How does a small protein hold on to a surface that mixes greasy side chains with exposed backbone? The first call for nonpolar partners of matching shape, while backbone groups need hydrogen bonds to make up for the water they lose. A site on a putative bacteriophage protein from Yersinia poses this problem to a 79-residue minibinder.

Target sequence: MATLQHYKNFEISAQQYDPELQAEVIYHVDEDGRDWYALQKTFSEDTIKVGYNAQGFVCTVSEHVYAIAPTGLSIVEVNSLPAGFSLVFGAYEYLNGAVVMRIPSVDDLTAAAEERRRELMSNVSVEIATLDDIAQSGTGTEQELKRLTALKQYRIALMRLDINEQWPVLPA

Starting binder: DRLVLVIYDDDHSIAVLVNDVDEDEDGFIDVTIKYKSDEEPFSNLDISLRVPALGVGETDTGTAESPNGEYNYQLRRKA

Here is the predicted structure of the unmutated complex.
Amino acid sequence: MATLQHYKNFEISAQQYDPELQAEVIYHVDEDGRDWYALQKTFSEDTIKVGYNAQGFVCTVSEHVYAIAPTGLSIVEVNSLPAGFSLVFGAYEYLNGAVVMRIPSVDDLTAAAEERRRELMSNVSVEIATLDDIAQSGTGTEQELKRLTALKQYRIALMRLDINEQWPVLPA
Amino acid sequence: DRLVLVIYDDDHSIAVLVNDVDEDEDGFIDVTIKYKSDEEPFSNLDISLRVPALGVGETDTGTAESPNGEYNYQLRRKA
């Protein structure tokens, strides 16, 4: 479609204090050195403007090109968005001329599992430290010492976990 | 690790760099822009925003009030 604009990889080209504006104004160029404010004039009022990052993830959408902060994005016109579209970072990508919902890759699922591992280990660390202090004081109850052992084993199991296998269960 | 703010109305916009700001205890940041111009619609712009802290790649949009009227904004965190 000859009327749909697509300008790639905007970056800040200049940052200048404007004494009349009393503000630090920023300017952008695309990968071919074309000025963002000049390129804005080439967009249609009737299209949806989509900003996507270097990974292809949709970061912003707007009916008005002048509303978009283009820093680090490519800006493209599309005629429609998929049914049920909601701007959630990571949920949509620009692919083959359209905005489409992302199907998580194996790498995405692995990264999410690694983050979950870190979170679970972190969630028990304060309680382990507290119970360890109690144990070292010599005043720990049988129940406190049993819980300390169980939590330490749980955290070790998380550290050694193959994320594709059954995950350890938080001790009661 | 930068925040970029666009303030706009019907046909006019300005993009500015937001200085480093710290997230408060409730997970919000405070953004203040003073912008003065002889030309409408931006004359006597004095905007204060309280917005949720943004993760990398996230965008916040809304409206802001100023002595000369109400404006729209987009705030983005760029990695």
């Amino acid at each position: 479609m000859a009327t749909l604009q697509h300008y790639k990889n905007f970056e800040i080209s200049a940052q200048q204090y404007d004494p009349e504006l009393q503000a630090e104004v920023i300017y952008h160029v695309d990968e071919d050195g074309r000025d963002w404010y000049a390129l804005q004039k080439t967009f249609s009022e009737d299209t949806i403007k989509v900003g996507y990052n270097a990974q292809g993830f949709v970061c912003t959408v707007s009916e008005h090109v002048y509303a978009i902060a283009p820093t680090g994005l490519s800006i493209v016109e599309v005629n429609s968005l998929p049914a049920g579209f909601s701007l959630v970072f990571g949920a949509y990508e620009y692919l083959n001329g359209a905005v489409v919902m992302r199907i998580p890759s194996v790498d995405d699922l692995t990264a999410a599992a690694e983050e979950r591992r870190r979170e679970l280990m972190s969630n028990v660390s304060v309680e382990i430290a507290t119970l360890d202090d109690i144990a070292q004081s010599g005043t720990g109850t049988e129940q406190e010492l049993k819980r300390l052992t169980a939590l330490k084993q749980y955290r070790i199991a998380l550290m050694r976990l193959d994320i594709n296998e059954q995950w350890p269960v938080l001790p009661a | 690790d930068r925040l970029v703010l666009v303030i706009y109305d019907d046909d006019h916009s300005i993009a500015v760099l937001v200085n480093d700001v710290d997230e408060d205890e409730d997970g919000f940041i405070d953004v203040t822009i003073k912008y003065k111009s002889d030309e409408e619609p931006f004359s006597n712009l004095d905007i204060s925003l309280r917005v949720p802290a943004l993760g990398v790649g996230e965008t916040d949009t809304g409206t802001a009030e100023s002595p000369n009227g109400e404006y729209n904004y987009q705030l983005r965190r760029k990695a």

Every structure and every effect on binding here comes from a computer model's assessment of the interface, and none is measured.

At the start, the binder's second strand lies along target residues E24 to I26, while its first and sixth strands meet the target's helix and loop from Y66 to T71. Each variant makes one replacement in the running best, initially the starting binder.

## Variant 1: position 76

Q: On the binder's sixth strand, R76 hydrogen-bonds to the backbone of target A69 and T71 and rests against A69 and L73. What follows from R to N at position 76?

A: Predicted binding is weaker, so R76 stays. The variant cannot be placed reliably on the target, but asparagine is probably too short to reach the same backbone groups.

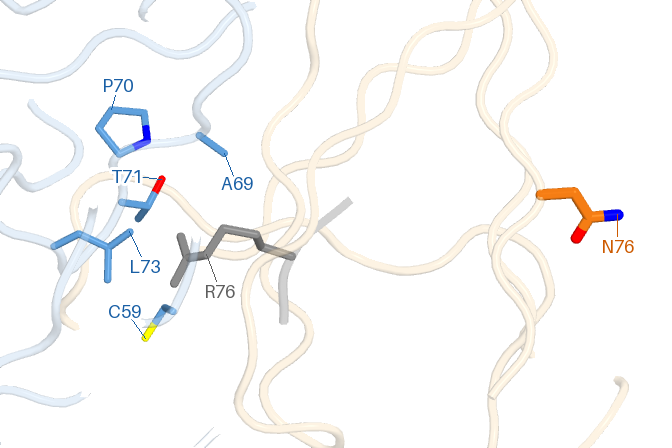
R to N at position 76 is overlaid on the earlier pose, with the old side chain gray, the new one orange, and target C59, A69, P70, T71 and L73 blue. Dashes in these pictures mark polar contacts in a single prediction; the description keeps to bonds found in a majority of the models.

## Variant 2: position 34

Q: Binder K34, on the third strand, only grazes target L21 and Q22. How does K to W at position 34 fare?

A: It gives a poorer predicted binder and is dropped. No dependable pose emerges, and the slight original contacts explain little. The bulky ring may be hard to accommodate here.

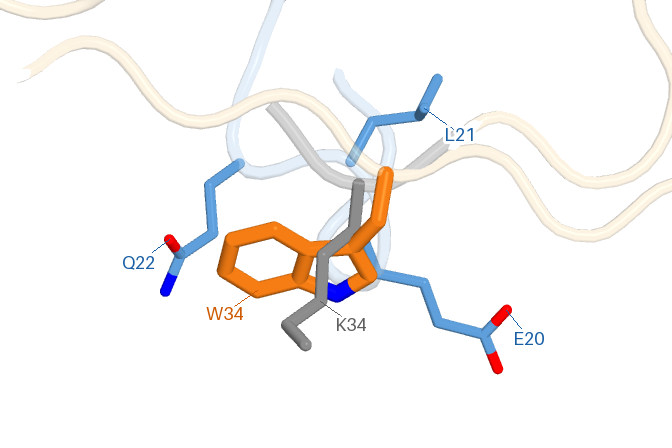
K to W at position 34 appears beside target E20, L21 and Q22.

## Variant 3: position 14

Q: In the binder's second strand, I14 sits against target V25. What is the effect of I to H at position 14?

A: The predicted effect is negative, and I14 is kept. The new arrangement is uncertain, though a polar ring plausibly suits valine less well than a hydrocarbon side chain does.

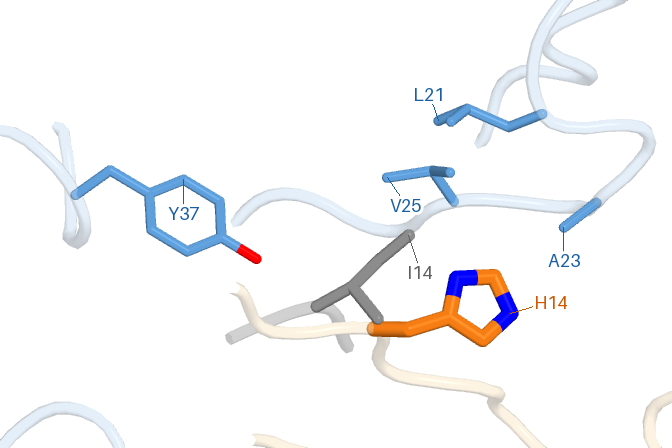
I to H at position 14 is overlaid on the earlier pose near target L21, A23, V25 and Y37.

## Variant 4: position 17

Q: Farther along that strand, binder L17 leans on target I26. What happens with L to G at position 17?

A: Predicted binding weakens, so leucine remains. The model offers no trustworthy placement. Glycine removes the nonpolar side chain and adds flexibility to the strand, either of which could be costly.

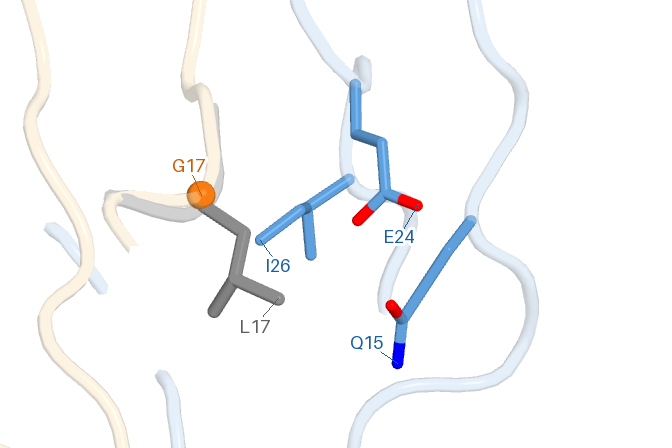
L to G at position 17 is shown with target Q15, E24 and I26.

## Variant 5: position 9

Q: Binder D9, on the first strand, makes only glancing contact with target Y66. What does D to L at position 9 do?

A: This variant is a poorer predicted binder and is set aside. Its pose is unresolved, and such a faint original contact does not explain the loss. Aspartate might help shape the adjoining binder loop.

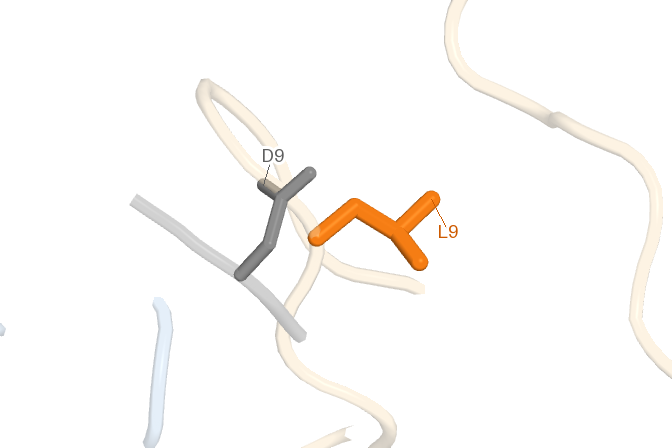
D to L at position 9 is overlaid on the earlier pose.

## Variant 6: position 74

Q: From the sixth strand, binder Q74 hydrogen-bonds to target T60 and to the backbone of A67 and A69. How does Q to R at position 74 compare?

A: Predicted binding is about the same, and Q74 stays. Arginine bonds to target T60 and the backbone of V61 and A67, while binder V4 and R76 lose their packing against target A69. One polar network appears to substitute for another.

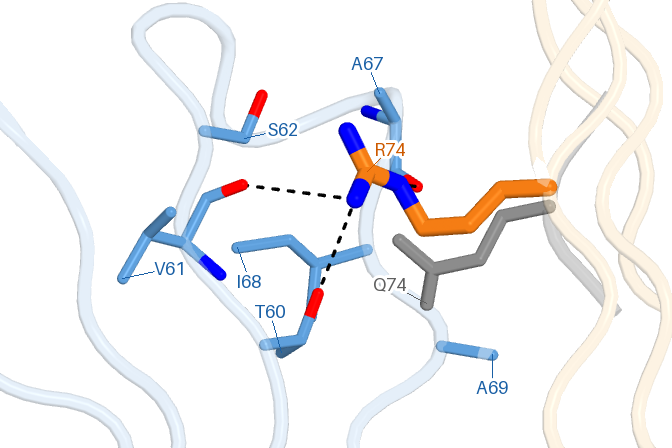
Q to R at position 74 is shown among target T60, V61, A67 and A69.

## Variant 7: position 56

Q: V56, in a binder loop, brushes target F89. What comes of V to L at position 56?

A: The predicted effect is neutral, leaving the running best in place. Leucine also just brushes F89, and binder R76 loses its packing on target A69. The extra carbon apparently finds little more to cover.

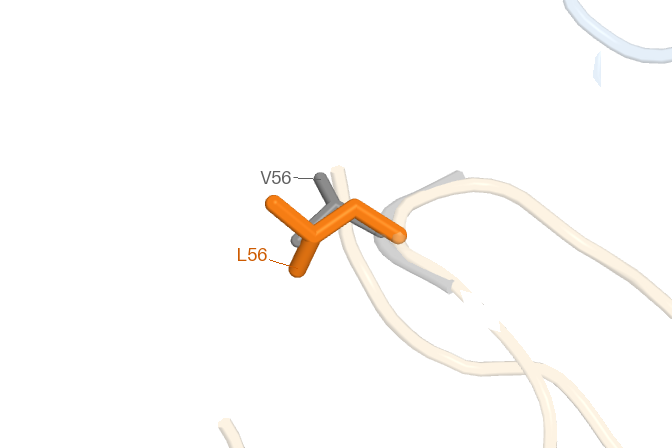
V to L at position 56 is seen close up.

## Variant 8: position 34

Q: Binder K34 lies at the fringe of the interface, just reaching target L21 and Q22. What about K to M at position 34?

A: Predicted binding is essentially unchanged, so lysine is retained. Methionine lightly touches target E20, L21 and Q22, and binder Y35 gains contact with E20. Taken with the tryptophan result, this suggests that a slender, flexible shape matters more here than charge.

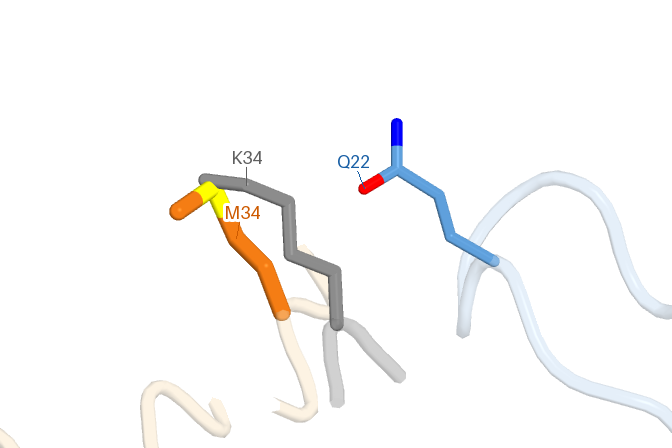
K to M at position 34 appears beside target Q22.

## Variant 9: position 6

Q: On the first strand, binder V6 nestles against target A67 and A69. What results from V to N at position 6?

A: Predicted binding is much stronger, and this variant becomes the running best. N6 hydrogen-bonds to the backbone of target Y66 and A67 while still touching A69. Binder V4 loses its packing on target I26 and A69, and binder S13 its bond to the Y66 backbone. The small amide likely outweighs these losses by satisfying backbone groups that valine can only cover.

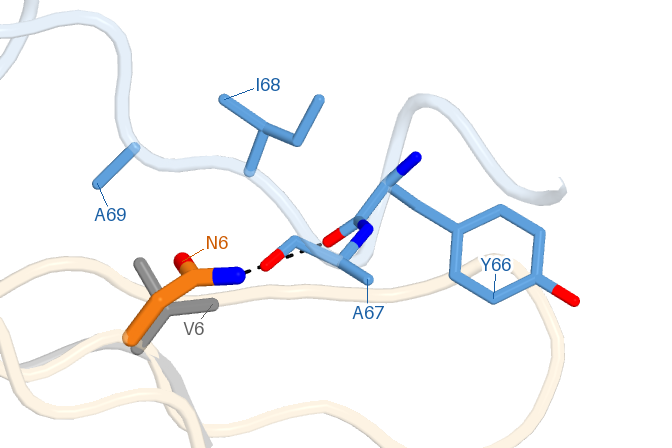
V to N at position 6 is shown with target Y66, A67, I68 and A69.

## Variant 10: position 16

Q: In the new running best, second-strand V16 lies against target E24 and V25. How does V to L at position 16 turn out?

A: The two are comparable predicted binders, and leucine is not adopted. It keeps the contact with V25 but not with E24, so its greater length seems to add no useful packing.

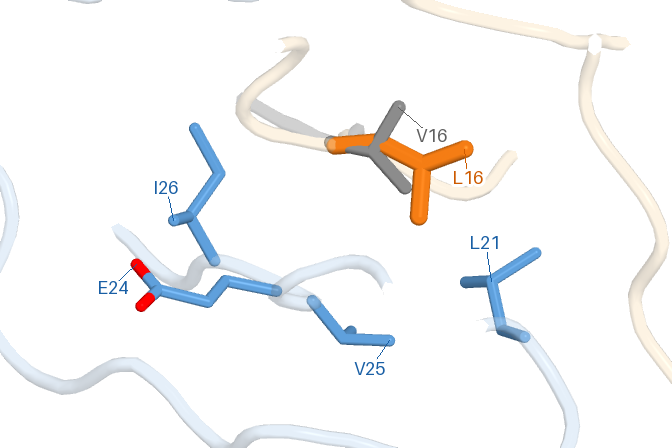
V to L at position 16 is shown near target L21, E24, V25 and I26.

## Variant 11: position 32

Q: Binder T32, on the third strand, has no consistent contact with the target. What follows from T to F at position 32?

A: The predicted effect is negative, so T32 stays. Phenylalanine finds no steady partner either, and binder V16 loses contact with target E24. An indirect disturbance of the binder's sheet is possible, but the contacts leave the cause open.

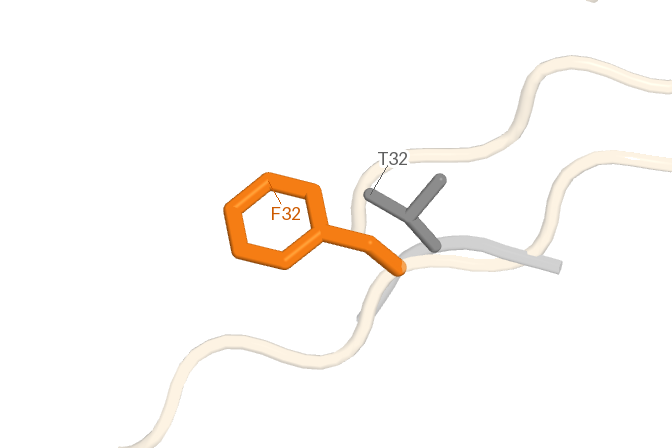
T to F at position 32 is seen close up.

## Variant 12: position 33

Q: Next along the binder, I33 skims target A23. What is the effect of I to V at position 33?

A: Predicted binding holds level, and isoleucine remains. Valine skims target L21 instead. Binder Y8 and D9 gain contacts with target H64, and binder S13 bonds to target Q40. Meanwhile binder T59, Q74 and K78 lose contacts with target C59, A67 and T71, respectively. The gains and losses may simply cancel.

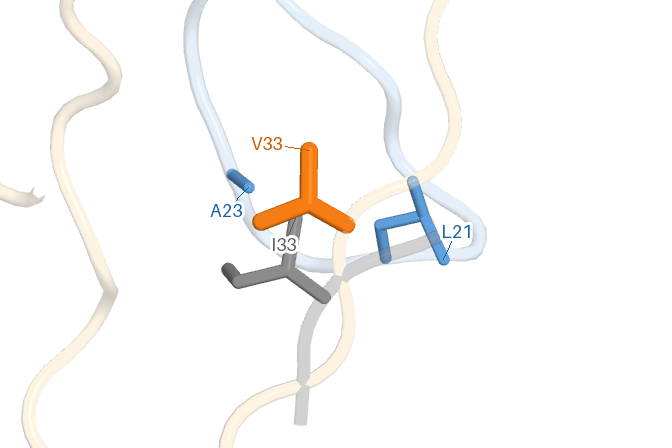
I to V at position 33 appears with target L21 and A23.

## Variant 13: position 16

Q: Binder V16 still rests on target E24 and V25. What happens with V to F at position 16?

A: The result is a better predicted binder, and F16 joins N6 in the running best. The ring touches both E24 and V25. Binder S13 gains a hydrogen bond to target Q40, as does the backbone of binder A15 to target Y37, while binder T59 and Q74 lose theirs to target C59 and A67. A broad, flat ring may cover this strand better than valine or leucine, though the shifts elsewhere could contribute.

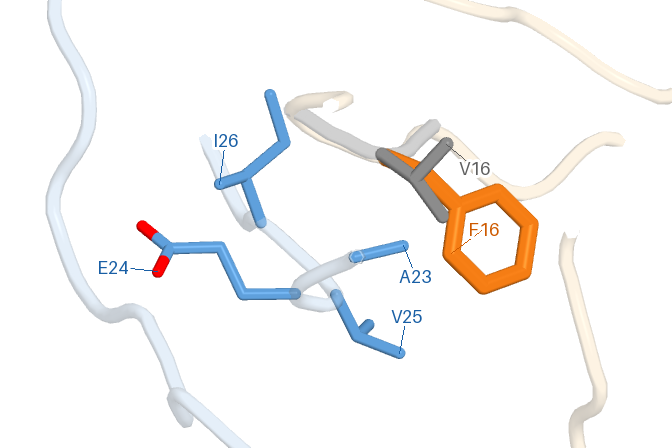
V to F at position 16 is shown against target A23, E24, V25 and I26.

## Variant 14: position 6

Q: Binder N6 bonds to the backbone of target Y66 and A67 and touches A69. How does N to W at position 6 fare?

A: Predicted binding is far weaker, so N6 is kept. Tryptophan contacts target W36, Y37 and A67 through P70, and bonds to the backbone of Y66 but not A67. Some contacts return elsewhere, but binder D11 and S13 come off target Y66, and S13 loses its bond to target Q40. The large ring probably disrupts a close fit, despite touching more of the target.

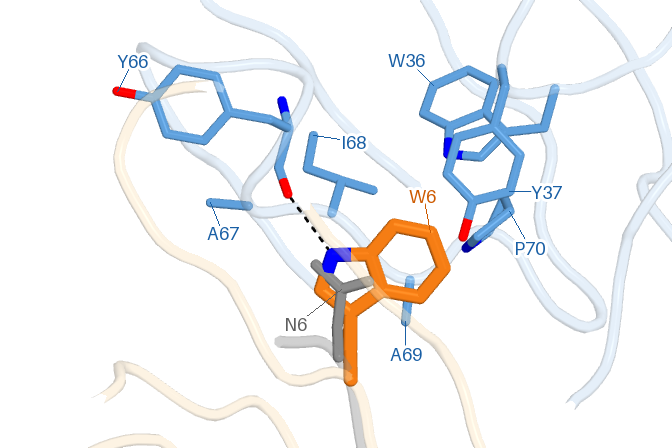
N to W at position 6 is shown among target W36, Y37 and Y66 through P70.

## Variant 15: position 78

Q: Near the binder's end, sixth-strand K78 lies against target T71. What does K to I at position 78 do?

A: The predicted effect is positive, and I78 is carried forward with N6 and F16. Isoleucine itself hardly reaches T71. Binder V4, T59 and Q74 regain contacts with target I26, C59 and A67, respectively, while the bonds to target Q40 and Y37 disappear, as does a salt bridge from binder R2 to target E24. The benefit may be indirect, since isoleucine favors strands and could steady this one.

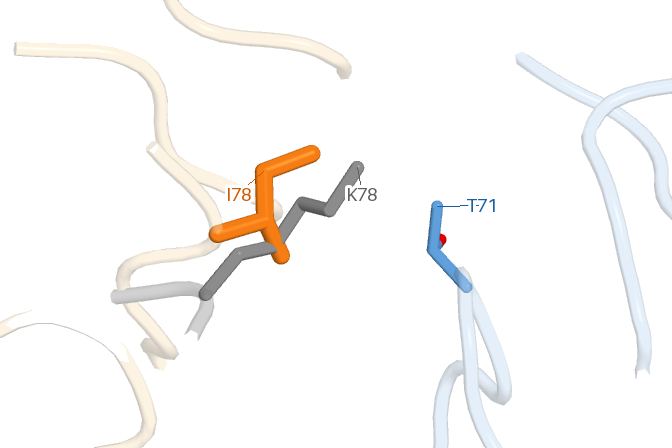
K to I at position 78 appears beside target T71.

## Variant 16: position 4

Q: Binder V4, on the first strand, touches both I26 and T71 of the target. What comes of V to L at position 4?

A: Leucine makes a poorer predicted binder, so valine stays. The contact with T71 survives, but that with I26 is lost. Valine, which branches closer to the backbone, seems better shaped for this space.

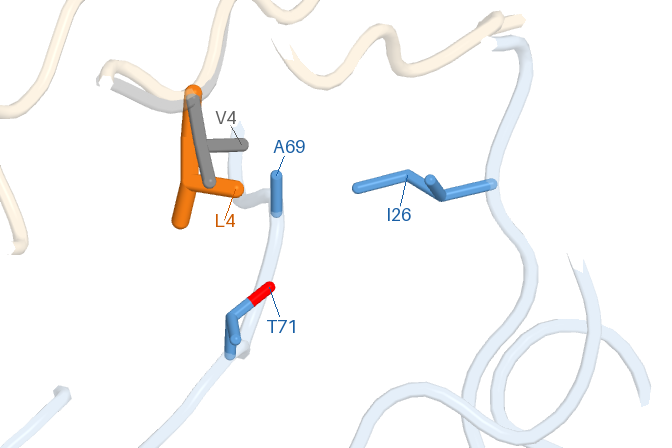
V to L at position 4 is shown with target I26, A69 and T71.

## Variant 17: position 57

Q: On the fifth strand, binder G57 makes faint contact with target C59 and F89. What results from G to S at position 57?

A: Predicted binding is much weaker, and glycine is retained. The binder shifts on the target, serine finds no steady contact, binder N6 loses its bond to target A67, and binder L17 stops packing against target E24. Perhaps there is no room for a side chain, or the backbone needs a shape that glycine adopts more easily.

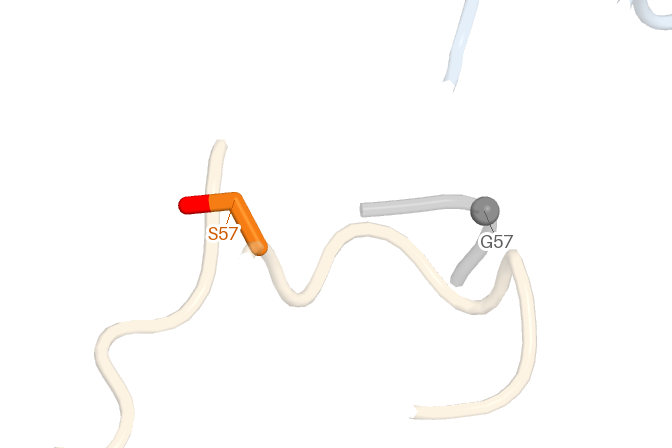
G to S at position 57 is shown with the old binder overlaid on the new pose.

## The overall best

The best design combines V to N at position 6, V to F at position 16 and K to I at position 78. Its predicted binding is far stronger than that of the starting binder, and its interface is modelled with confidence.

Final binder: DRLVLNIYDDDHSIAFLVNDVDEDEDGFIDVTIKYKSDEEPFSNLDISLRVPALGVGETDTGTAESPNGEYNYQLRRIA

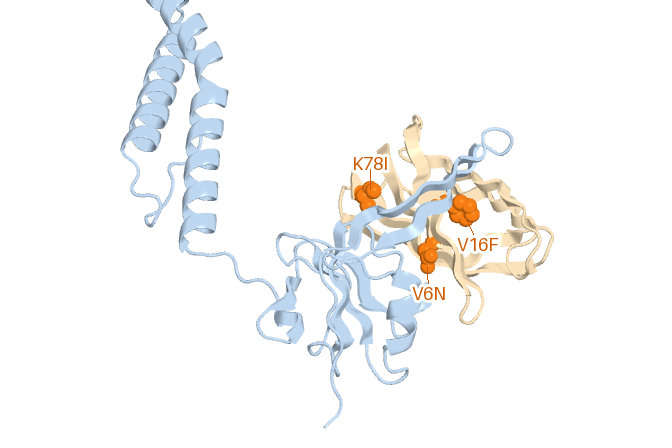
The final complex shows the target in pale blue and the binder in pale orange, with side chains that differ from the start as orange spheres.

## What this target wants

The predictions favor polar side chains that reach the target's backbone between Y66 and T71. That means a compact asparagine at binder position 6, a long arginine at 76, and glutamine or arginine at 74. Around these, binder Y8, D11 and S13 pack against target Y66.

Along the target strand from A23 to I26, they favor backbone pairing through binder A15 and L17, supported by nonpolar side chains: isoleucine at 14, phenylalanine at 16, leucine at 17 and valine at 4. At the margins, they favor isoleucine at 78 and glycine at 57, although neither makes much contact.

The replacements most worth avoiding, by prediction, are tryptophan at binder position 6 and serine at 57. Asparagine at 76, glycine at 17, histidine at 14, leucine at 4 or 9, and the aromatic rings tried at 32 and 34 also weaken predicted binding, so even positions with little or no target contact need care.